# An antibody Fv against a Pandoraea MmcQ/YjbR protein

A loop glutamate stands out on the target, an MmcQ/YjbR family DNA-binding protein from Pandoraea: both chains of the starting antibody converge on it.

Target sequence: MPSTISNSLLWIFEPLENDETFIPRKMFGADVAYVHGEQCLAVIDRDAPWDGLLVCTSREHHASLMGEMPVLRPHPVLGKWLYLPQSEAEFESVARHLTARVLAGDPRIGVEPKPRKPRKPRQPGK

Starting design: VH: QVQLQESGPGLVKPSETLSLTCTVSGGSDDLVAWSWVRQPPGKGLEWIGYIYEDGRARYNPSLKSRLTISVDMSKSQFSLTLSSATAADTAVYYCARIDQRGRARGIDYWGQGTLVTVSS VL: DIVMTQSPLSLPVTPGEPASISCRSSQSLLLGNGYNYLAWYLQKPGQSPQLLIYLASNRASGVPDRFSGSGSGTDFTLKISRVEAEDVGVYYCMQTLRSPFTFGQGTRLEIK

Structure prediction before any mutation:
Amino acid sequence: MPSTISNSLLWIFEPLENDETFIPRKMFGADVAYVHGEQCLAVIDRDAPWDGLLVCTSREHHASLMGEMPVLRPHPVLGKWLYLPQSEAEFESVARHLTARVLAGDPRIGVEPKPRKPRKPRQPGK
Amino acid sequence: QVQLQESGPGLVKPSETLSLTCTVSGGSDDLVAWSWVRQPPGKGLEWIGYIYEDGRARYNPSLKSRLTISVDMSKSQFSLTLSSATAADTAVYYCARIDQRGRARGIDYWGQGTLVTVSS
Amino acid sequence: DIVMTQSPLSLPVTPGEPASISCRSSQSLLLGNGYNYLAWYLQKPGQSPQLLIYLASNRASGVPDRFSGSGSGTDFTLKISRVEAEDVGVYYCMQTLRSPFTFGQGTRLEIK
């Protein structure tokens, strides 16, 4: 039965749910975590390279983050972000380490949210 | 440009439930929390709690056992109920918006406030 | 809970003179991202509070540049370089690092 419920990787966000700044968002088949006012992580449950965890960051932090967590690599499409494929043997342990870094306010993780759009009225039947 | 307006009864009998609604108008932002703050007459400010649009709420522990905050942004509203009211709950009640965008975290808009008196 | 302590609690000032208000927190408000989660509010007589300073040192939109905030960790200061009559009211610091959010006791600024 196809899942119409949720992203199978949302368990990664569970440690973030206790942080009072945590705001989850859905974005085109991804779930995104905002923590401390910044976009920090995304989880995607599709086909590679959209099957795993994205670390929202910038290229200046790649060497430091990959040195600490060698399984991370630039995402093949969103190259300024780092990617942890779900297929990695260390997936769960690295994902938990990343959420701990986010909760600590690690300055290497997080990008400024995009500018807001005006709130739209809800539309029936759409 | 965001405006917040409190509404609800200004007089509540002891042991009854204090209930207020805040109506939000103007531009909106989805990286915000909706909050209540109160101020007893002549005294300082006390944070009551906040709620996100998705229903996650945080309450001041001193009030948590009696407190419910709810939100329905399809109506541009959020609300406060405080059960088992006592005279200590007499205060001006403010609704407020907590901005969390871009590392800013603080109240950026306040309602005008409404006095609620708890008295026989 | 993080306790916020303001001093002085009463501040009479001659118009045109500077004013300084201290705020201390019982725990550091500095997060690993380098920001201090401390805001300053002014409540003018008969009005709601209004935001003056966020993240310890950033002026909110429309706030005159005679207001400035400084400090880090546990010690913070709000300064008014030249007090004007419209500055009368009660000043509150507030921490927003973690719930419950807490305010200082307030500093009443008055023209003497």

All structures and binding effects here are computed, not measured, and may be mistaken. Antibody residues are labelled heavy or light and numbered sequentially along each chain. Unlabelled residues, such as that glutamate, E20, belong to the target. Each candidate is built on and compared with the working design, the best so far.

## The basic tail and the heavy loops

Heavy R101Y replaces a CDR-H3 arginine that lies against P113 and the like-charged R116 and hydrogen-bonds to the K114 backbone. The change is predicted to be tolerated, with no clear gain, and is not kept. Tyrosine lies along P113 through R116 and bonds to the backbone there, apparently an even trade.

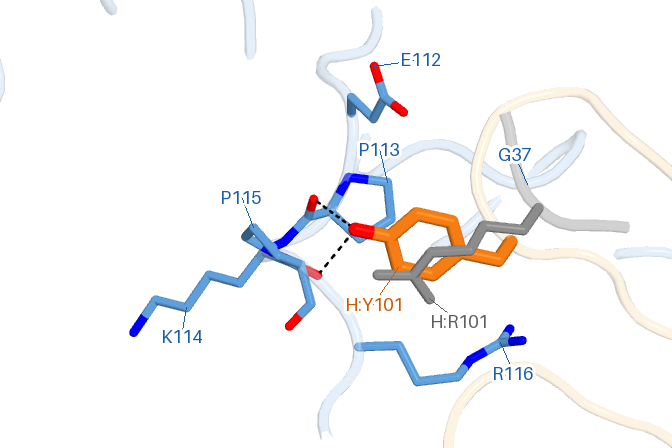
Heavy R101Y, with the old side chain gray, the new one orange, and target residues including P113, K114 and R116 blue. Dashes in these pictures mark polar contacts in a single prediction; the discussion ignores those that don't recur across predictions.

In heavy S28N/D30N with light R98E, the serine hydrogen-bonds to R119, the aspartate pairs with R25, and the arginine grazes E20. This candidate ranks lower. Heavy N28 bonds to R116 instead, and light E98 remains peripheral. Heavy N30 still touches R25 but cannot form the salt bridge, a plausible cost.

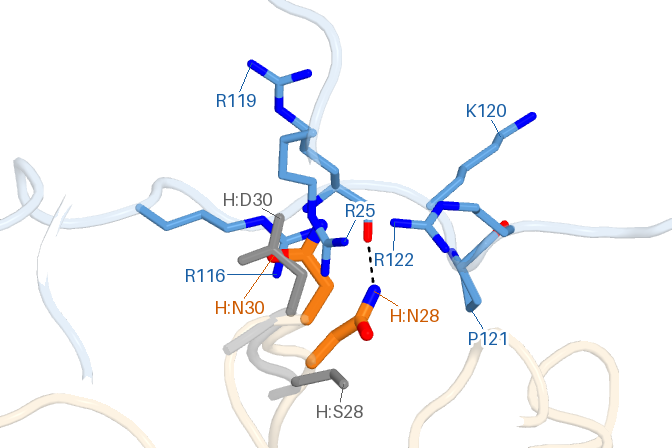
Heavy S28N/D30N with R25, R116 and R119.

Heavy L31E/R101K with light R98K alters a leucine nestled against I23, Y34 and P113, along with the arginines beside R116 and E20. It is predicted to be severely damaging, and no reliable binding pose emerges. A carboxylate in that hydrophobic patch is a likely liability, though the replacements are not separated.

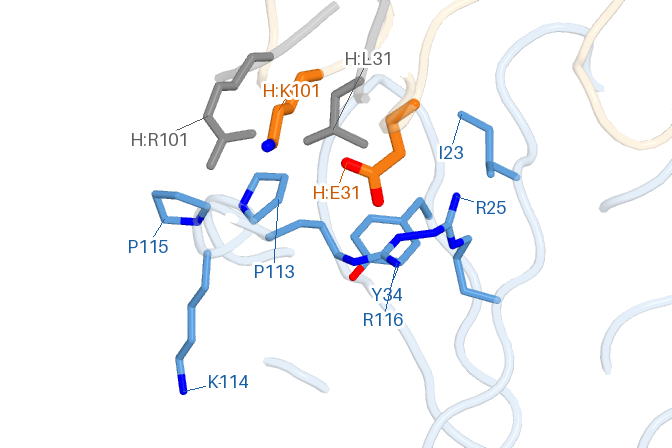
Heavy L31E/R101K with I23, Y34, P113 and R116.

## The surface around Y34 and H36

Heavy E53D/G102N/R103H changes a CDR-H2 glutamate with no steady partner, a CDR-H3 glycine bonded to the G37 backbone, and an arginine paired with E38. The combination ranks higher and becomes the working design. Heavy D53 forms a salt bridge with R25, and heavy N102 keeps the G37 bond while reaching E112. Heavy H103 hydrogen-bonds to E38 and the H36 backbone. Together, these contacts seem to outweigh the lost E38 ion pair.

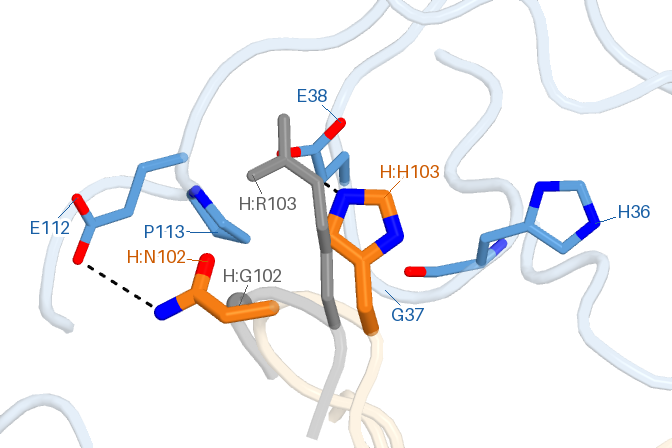
Heavy G102N/R103H with H36, G37, E38 and E112.

Heavy L31V shortens the CDR-H1 side chain resting on I23, Y34 and P113. The candidate ranks far lower, and the antibody can no longer be placed with confidence. Valine is hydrophobic too, but it branches nearer the backbone and probably lacks the reach to span this patch.

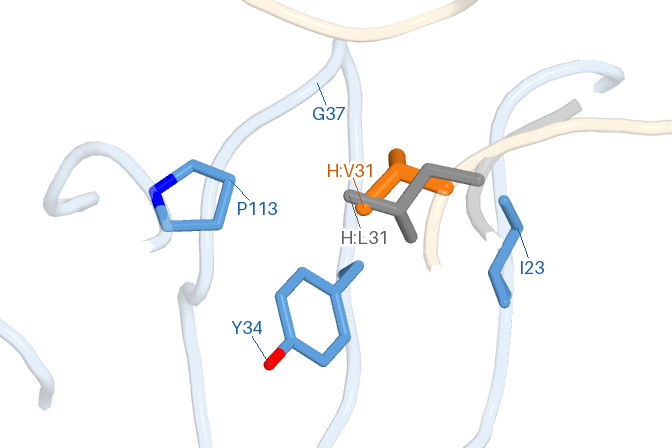
Heavy L31V with I23, Y34 and P113.

On the other chain, light L31F replaces a CDR-L1 leucine that leans on H36. Predicted to be advantageous, it is carried forward. The phenylalanine retains H36 and extends to A104 and G105, suggesting that a broad ring covers surface the leucine leaves open.

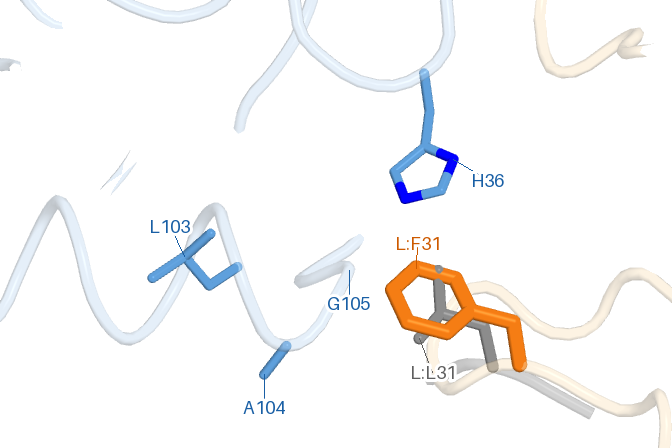
Light L31F with H36, A104 and G105.

Heavy A104K/G106A concerns CDR-H3 residues that make no lasting contact with the target. The pair ranks higher and joins the working design. Neither new residue engages the target steadily. Elsewhere, heavy D29 gains a salt bridge with R119 and heavy Q100 leaves T21. An effect on loop shape is possible, but the local contacts do not explain the gain.

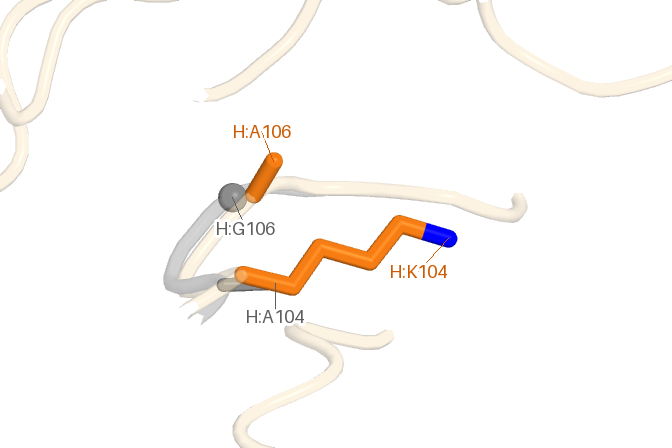
Heavy A104K/G106A, with no target residue near enough to be drawn.

Light G32R puts a long side chain where glycine only brushes A104 and G105. The prediction is that this is damaging. Arginine settles against A104, but light F31 loses that contact and light N33 stops resting on G105. The newcomer seems to displace its neighbours.

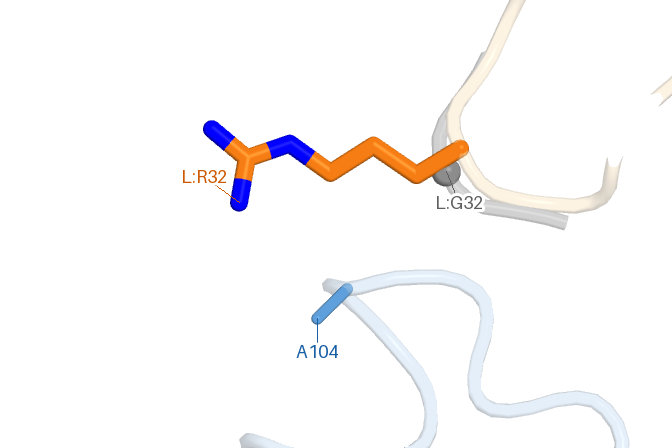
Light G32R with A104.

Heavy D99E with light F31L lengthens an aspartate paired with R116 and removes the ring covering H36, A104 and G105. The result ranks lower. Glutamate preserves the R116 salt bridge, whereas leucine reaches only H36. The smaller footprint probably contributes, given the earlier comparison at light 31, though CDR-H1 also loses salt bridges to R25 and R119.

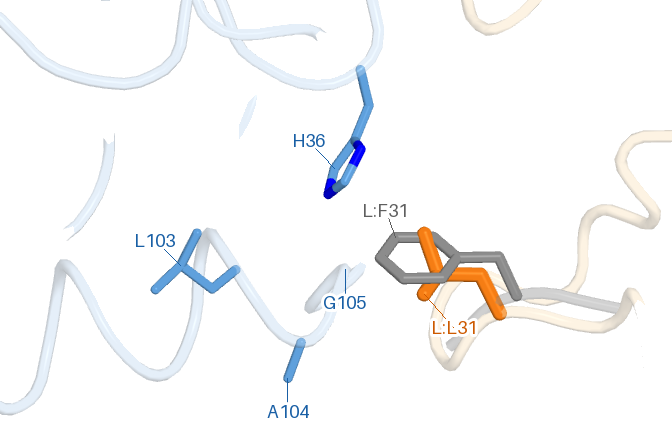
Light F31L with H36, A104 and G105.

## The face beneath CDR-H1 and CDR-H2

Heavy D30N/L31V/D53N neutralizes the aspartates paired with R25 and trims the leucine on I23, Y34 and P113. This set is predicted to be strongly damaging. Heavy N30 scarcely reaches R25, heavy N53 has no steady partner, and valine retains only Y34. Since heavy L31V alone ranks far lower, the cost of removing the charges remains uncertain.

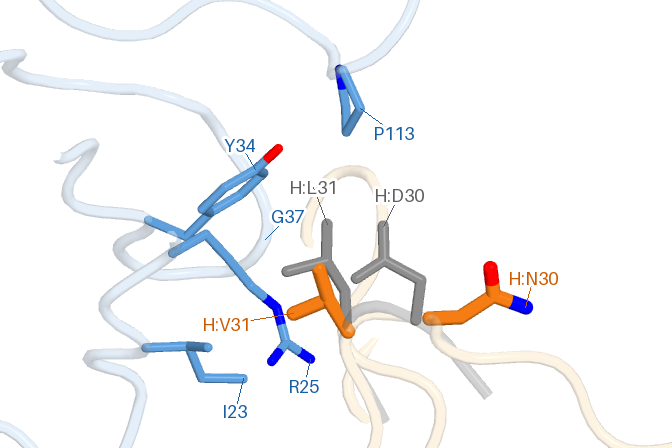
Heavy D30N/L31V with I23, R25, Y34 and P113.

Heavy Y50N/H103N exchanges a tyrosine hydrogen-bonded to E20 and the histidine that engages H36 and E38. It ranks below the working design. Heavy N103 reproduces the histidine's contacts, but heavy N50 loses E20, presumably because it is too short. That missing bond is a likely cause, alongside lost CDR-H1 contacts with R116 and R119.

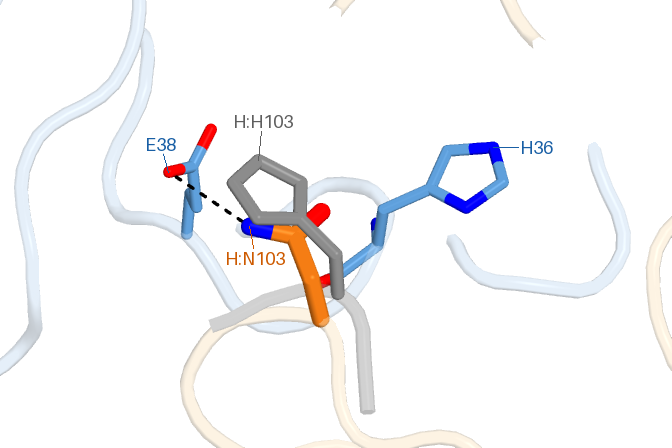
Heavy H103N with H36 and E38.

Heavy L31Y brings an aromatic ring to the leucine's place against I23, Y34 and P113. It ranks far lower. Tyrosine touches Y34, P113 and R116 and bonds to the K114 backbone, but it gives up I23, and heavy D30 loses its salt bridge with R25. As with valine, shape appears to matter, and a new hydrogen bond does not make up for a poorer fit.

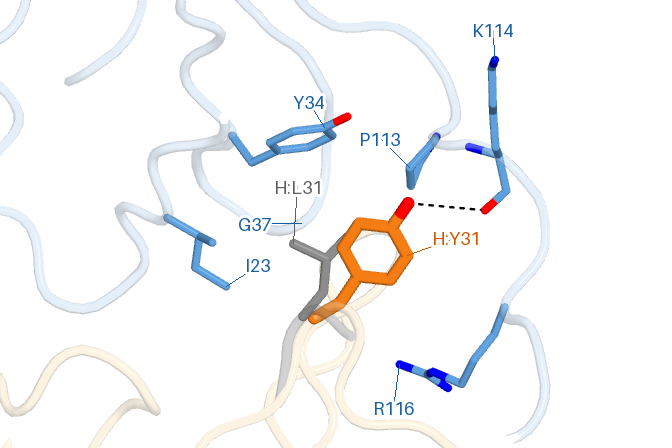
Heavy L31Y with I23, Y34, P113, K114 and R116.

Heavy G26Y/V32Q with light F31L replaces a glycine skimming R119, a valine in faint contact with I23 and R116, and the ring on H36, A104 and G105. The predicted damage is large. Heavy Y26 finds P121, heavy Q32 holds nothing steadily, and light L31 keeps only H36. Hydrogen bonds from heavy D30 to R116 and light Y37 to H36 also disappear, so losses on both chains may add up.

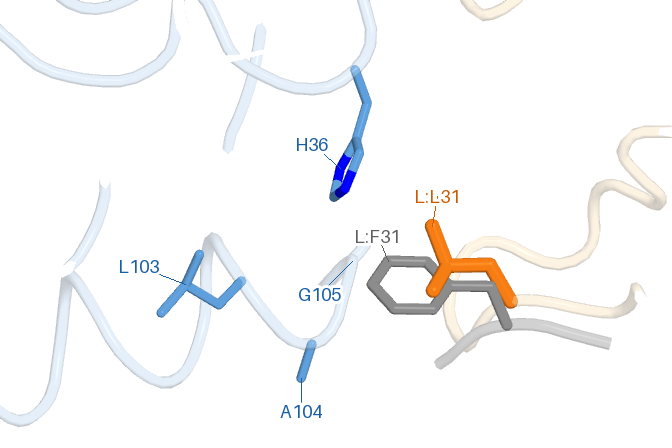
Light F31L with H36, A104 and G105.

## The charged flanks at E20 and R116

Light S99P replaces a CDR-L3 serine that hydrogen-bonds to E20 through both backbone and side chain. The candidate ranks lower. Proline merely rests against the glutamate. It has neither a hydroxyl nor a backbone NH to donate, which probably accounts for the decline.

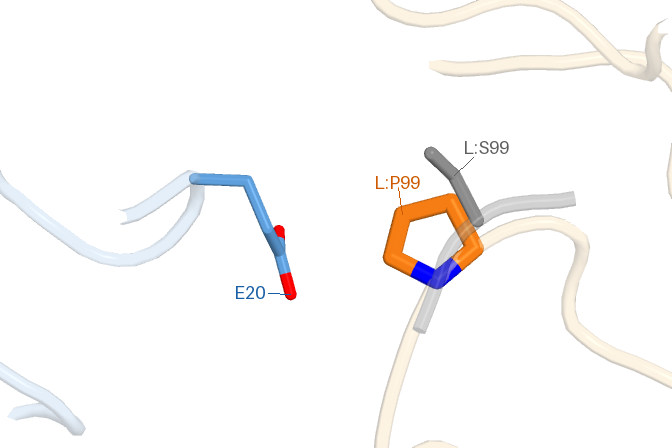
Light S99P with E20.

In heavy G26E/S28N, the glycine lies at the fringe of R119, while the serine touches R116 and bonds to the K117 backbone. The pair is predicted to be tolerated, and the working design stays as it is. Heavy E26 forms no salt bridge and heavy N28 only grazes R116, suggesting that this edge of CDR-H1 is permissive.

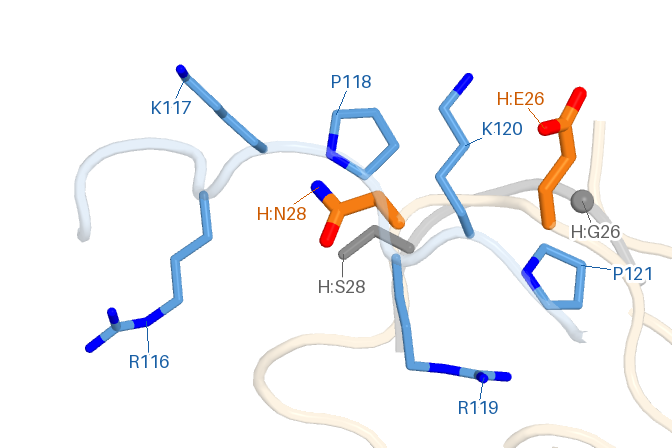
Heavy G26E/S28N with R116, K117 and R119.

Heavy R97Y/R105N with light Y37H removes an arginine near the like-charged R116, another that pairs with E20 and touches T21, and a tyrosine bonded to H36. This candidate falls far lower in rank. Heavy Y97 has no stable contact, heavy N105 bonds to H36 instead of E20, and light H37 touches H36 without a hydrogen bond. Heavy Y50 and light S99 also lose bonds to the E20 side chain. Disruption around that glutamate likely outweighs any relief of repulsion.

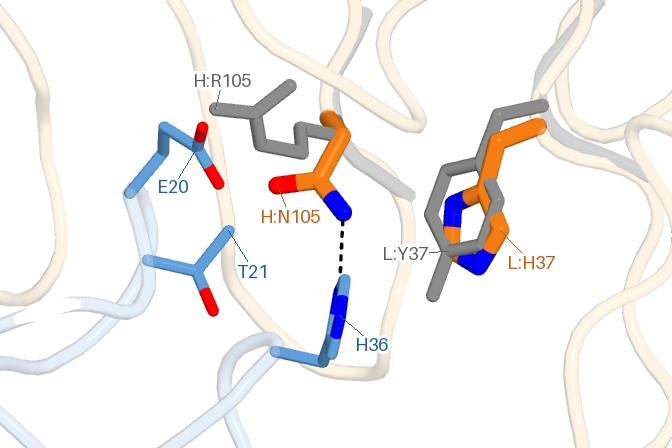
Heavy R105N and light Y37H with E20, T21 and H36.

Heavy A33L/A57T/D99L changes two alanines without steady target contacts and the aspartate paired with R116. It is predicted to be damaging. None of the new side chains holds the target, and CDR-H1 loses contacts with R116 and R119. The missing carboxylate may matter because it offsets positive charge where heavy R97 and heavy R101 approach R116.

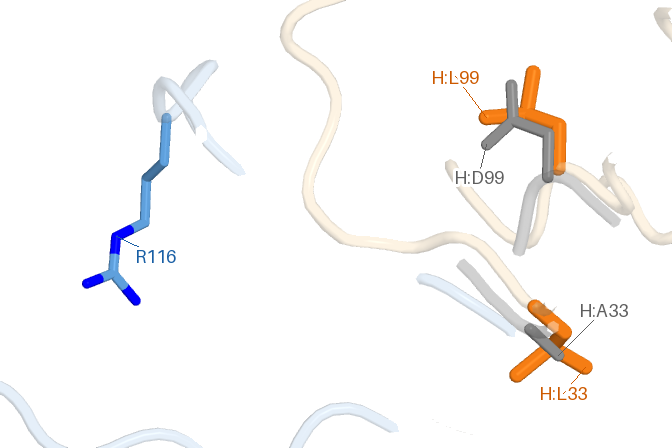
Heavy A33L/D99L with R116.

## The interface as a whole

The best design carries heavy E53D/G102N/R103H/A104K/G106A and light L31F. It ranks far higher than the start, and its interface is predicted with confidence.

Final design: VH: QVQLQESGPGLVKPSETLSLTCTVSGGSDDLVAWSWVRQPPGKGLEWIGYIYDDGRARYNPSLKSRLTISVDMSKSQFSLTLSSATAADTAVYYCARIDQRNHKRAIDYWGQGTLVTVSS VL: DIVMTQSPLSLPVTPGEPASISCRSSQSLLFGNGYNYLAWYLQKPGQSPQLLIYLASNRASGVPDRFSGSGSGTDFTLKISRVEAEDVGVYYCMQTLRSPFTFGQGTRLEIK

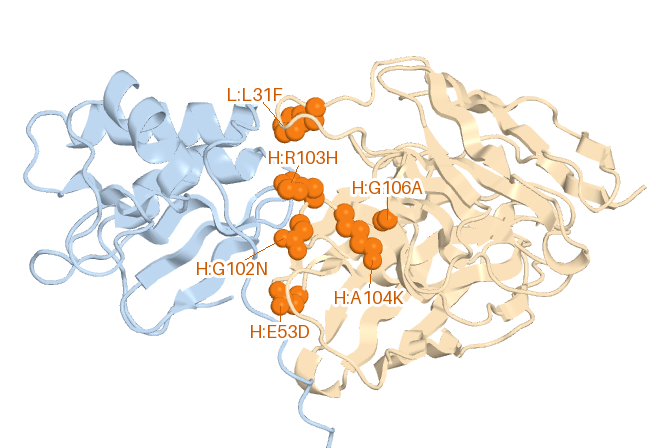
The final complex, with the target pale blue, the antibody pale orange, and side chains that differ from the start as orange spheres.

The predictions favor hydrophobic side chains matched to their sites, and single replacements give the clearest evidence. Heavy 31 suits leucine, spanning I23, Y34 and P113, far better than the shorter valine or bulkier tyrosine. Light 31 prefers phenylalanine across H36, A104 and G105, with glycine rather than arginine beside it at light 32.

Around these anchors, the predictions favor complementary polar groups. E20 takes hydrogen bonds from light S99 and heavy Y50, and positive charge from heavy R58 and heavy R105. The target's arginines are met by aspartates: heavy 30 and 53 for R25, heavy 99 for R116, and heavy 29 for R119. Heavy N102, heavy H103 and light Y37 hydrogen-bond along H36 to E38, while heavy K104 and heavy A106 are favored as a pair without steady contact. Apart from light S99, these preferences rest on combined replacements or modelled contacts alone.

Heavy 26, 28 and 101 appear to allow some variation. The changes to avoid, on these predictions, are resizing heavy 31, withdrawing hydrogen-bond donors from E20, and neutralizing the aspartates that face the target's arginines.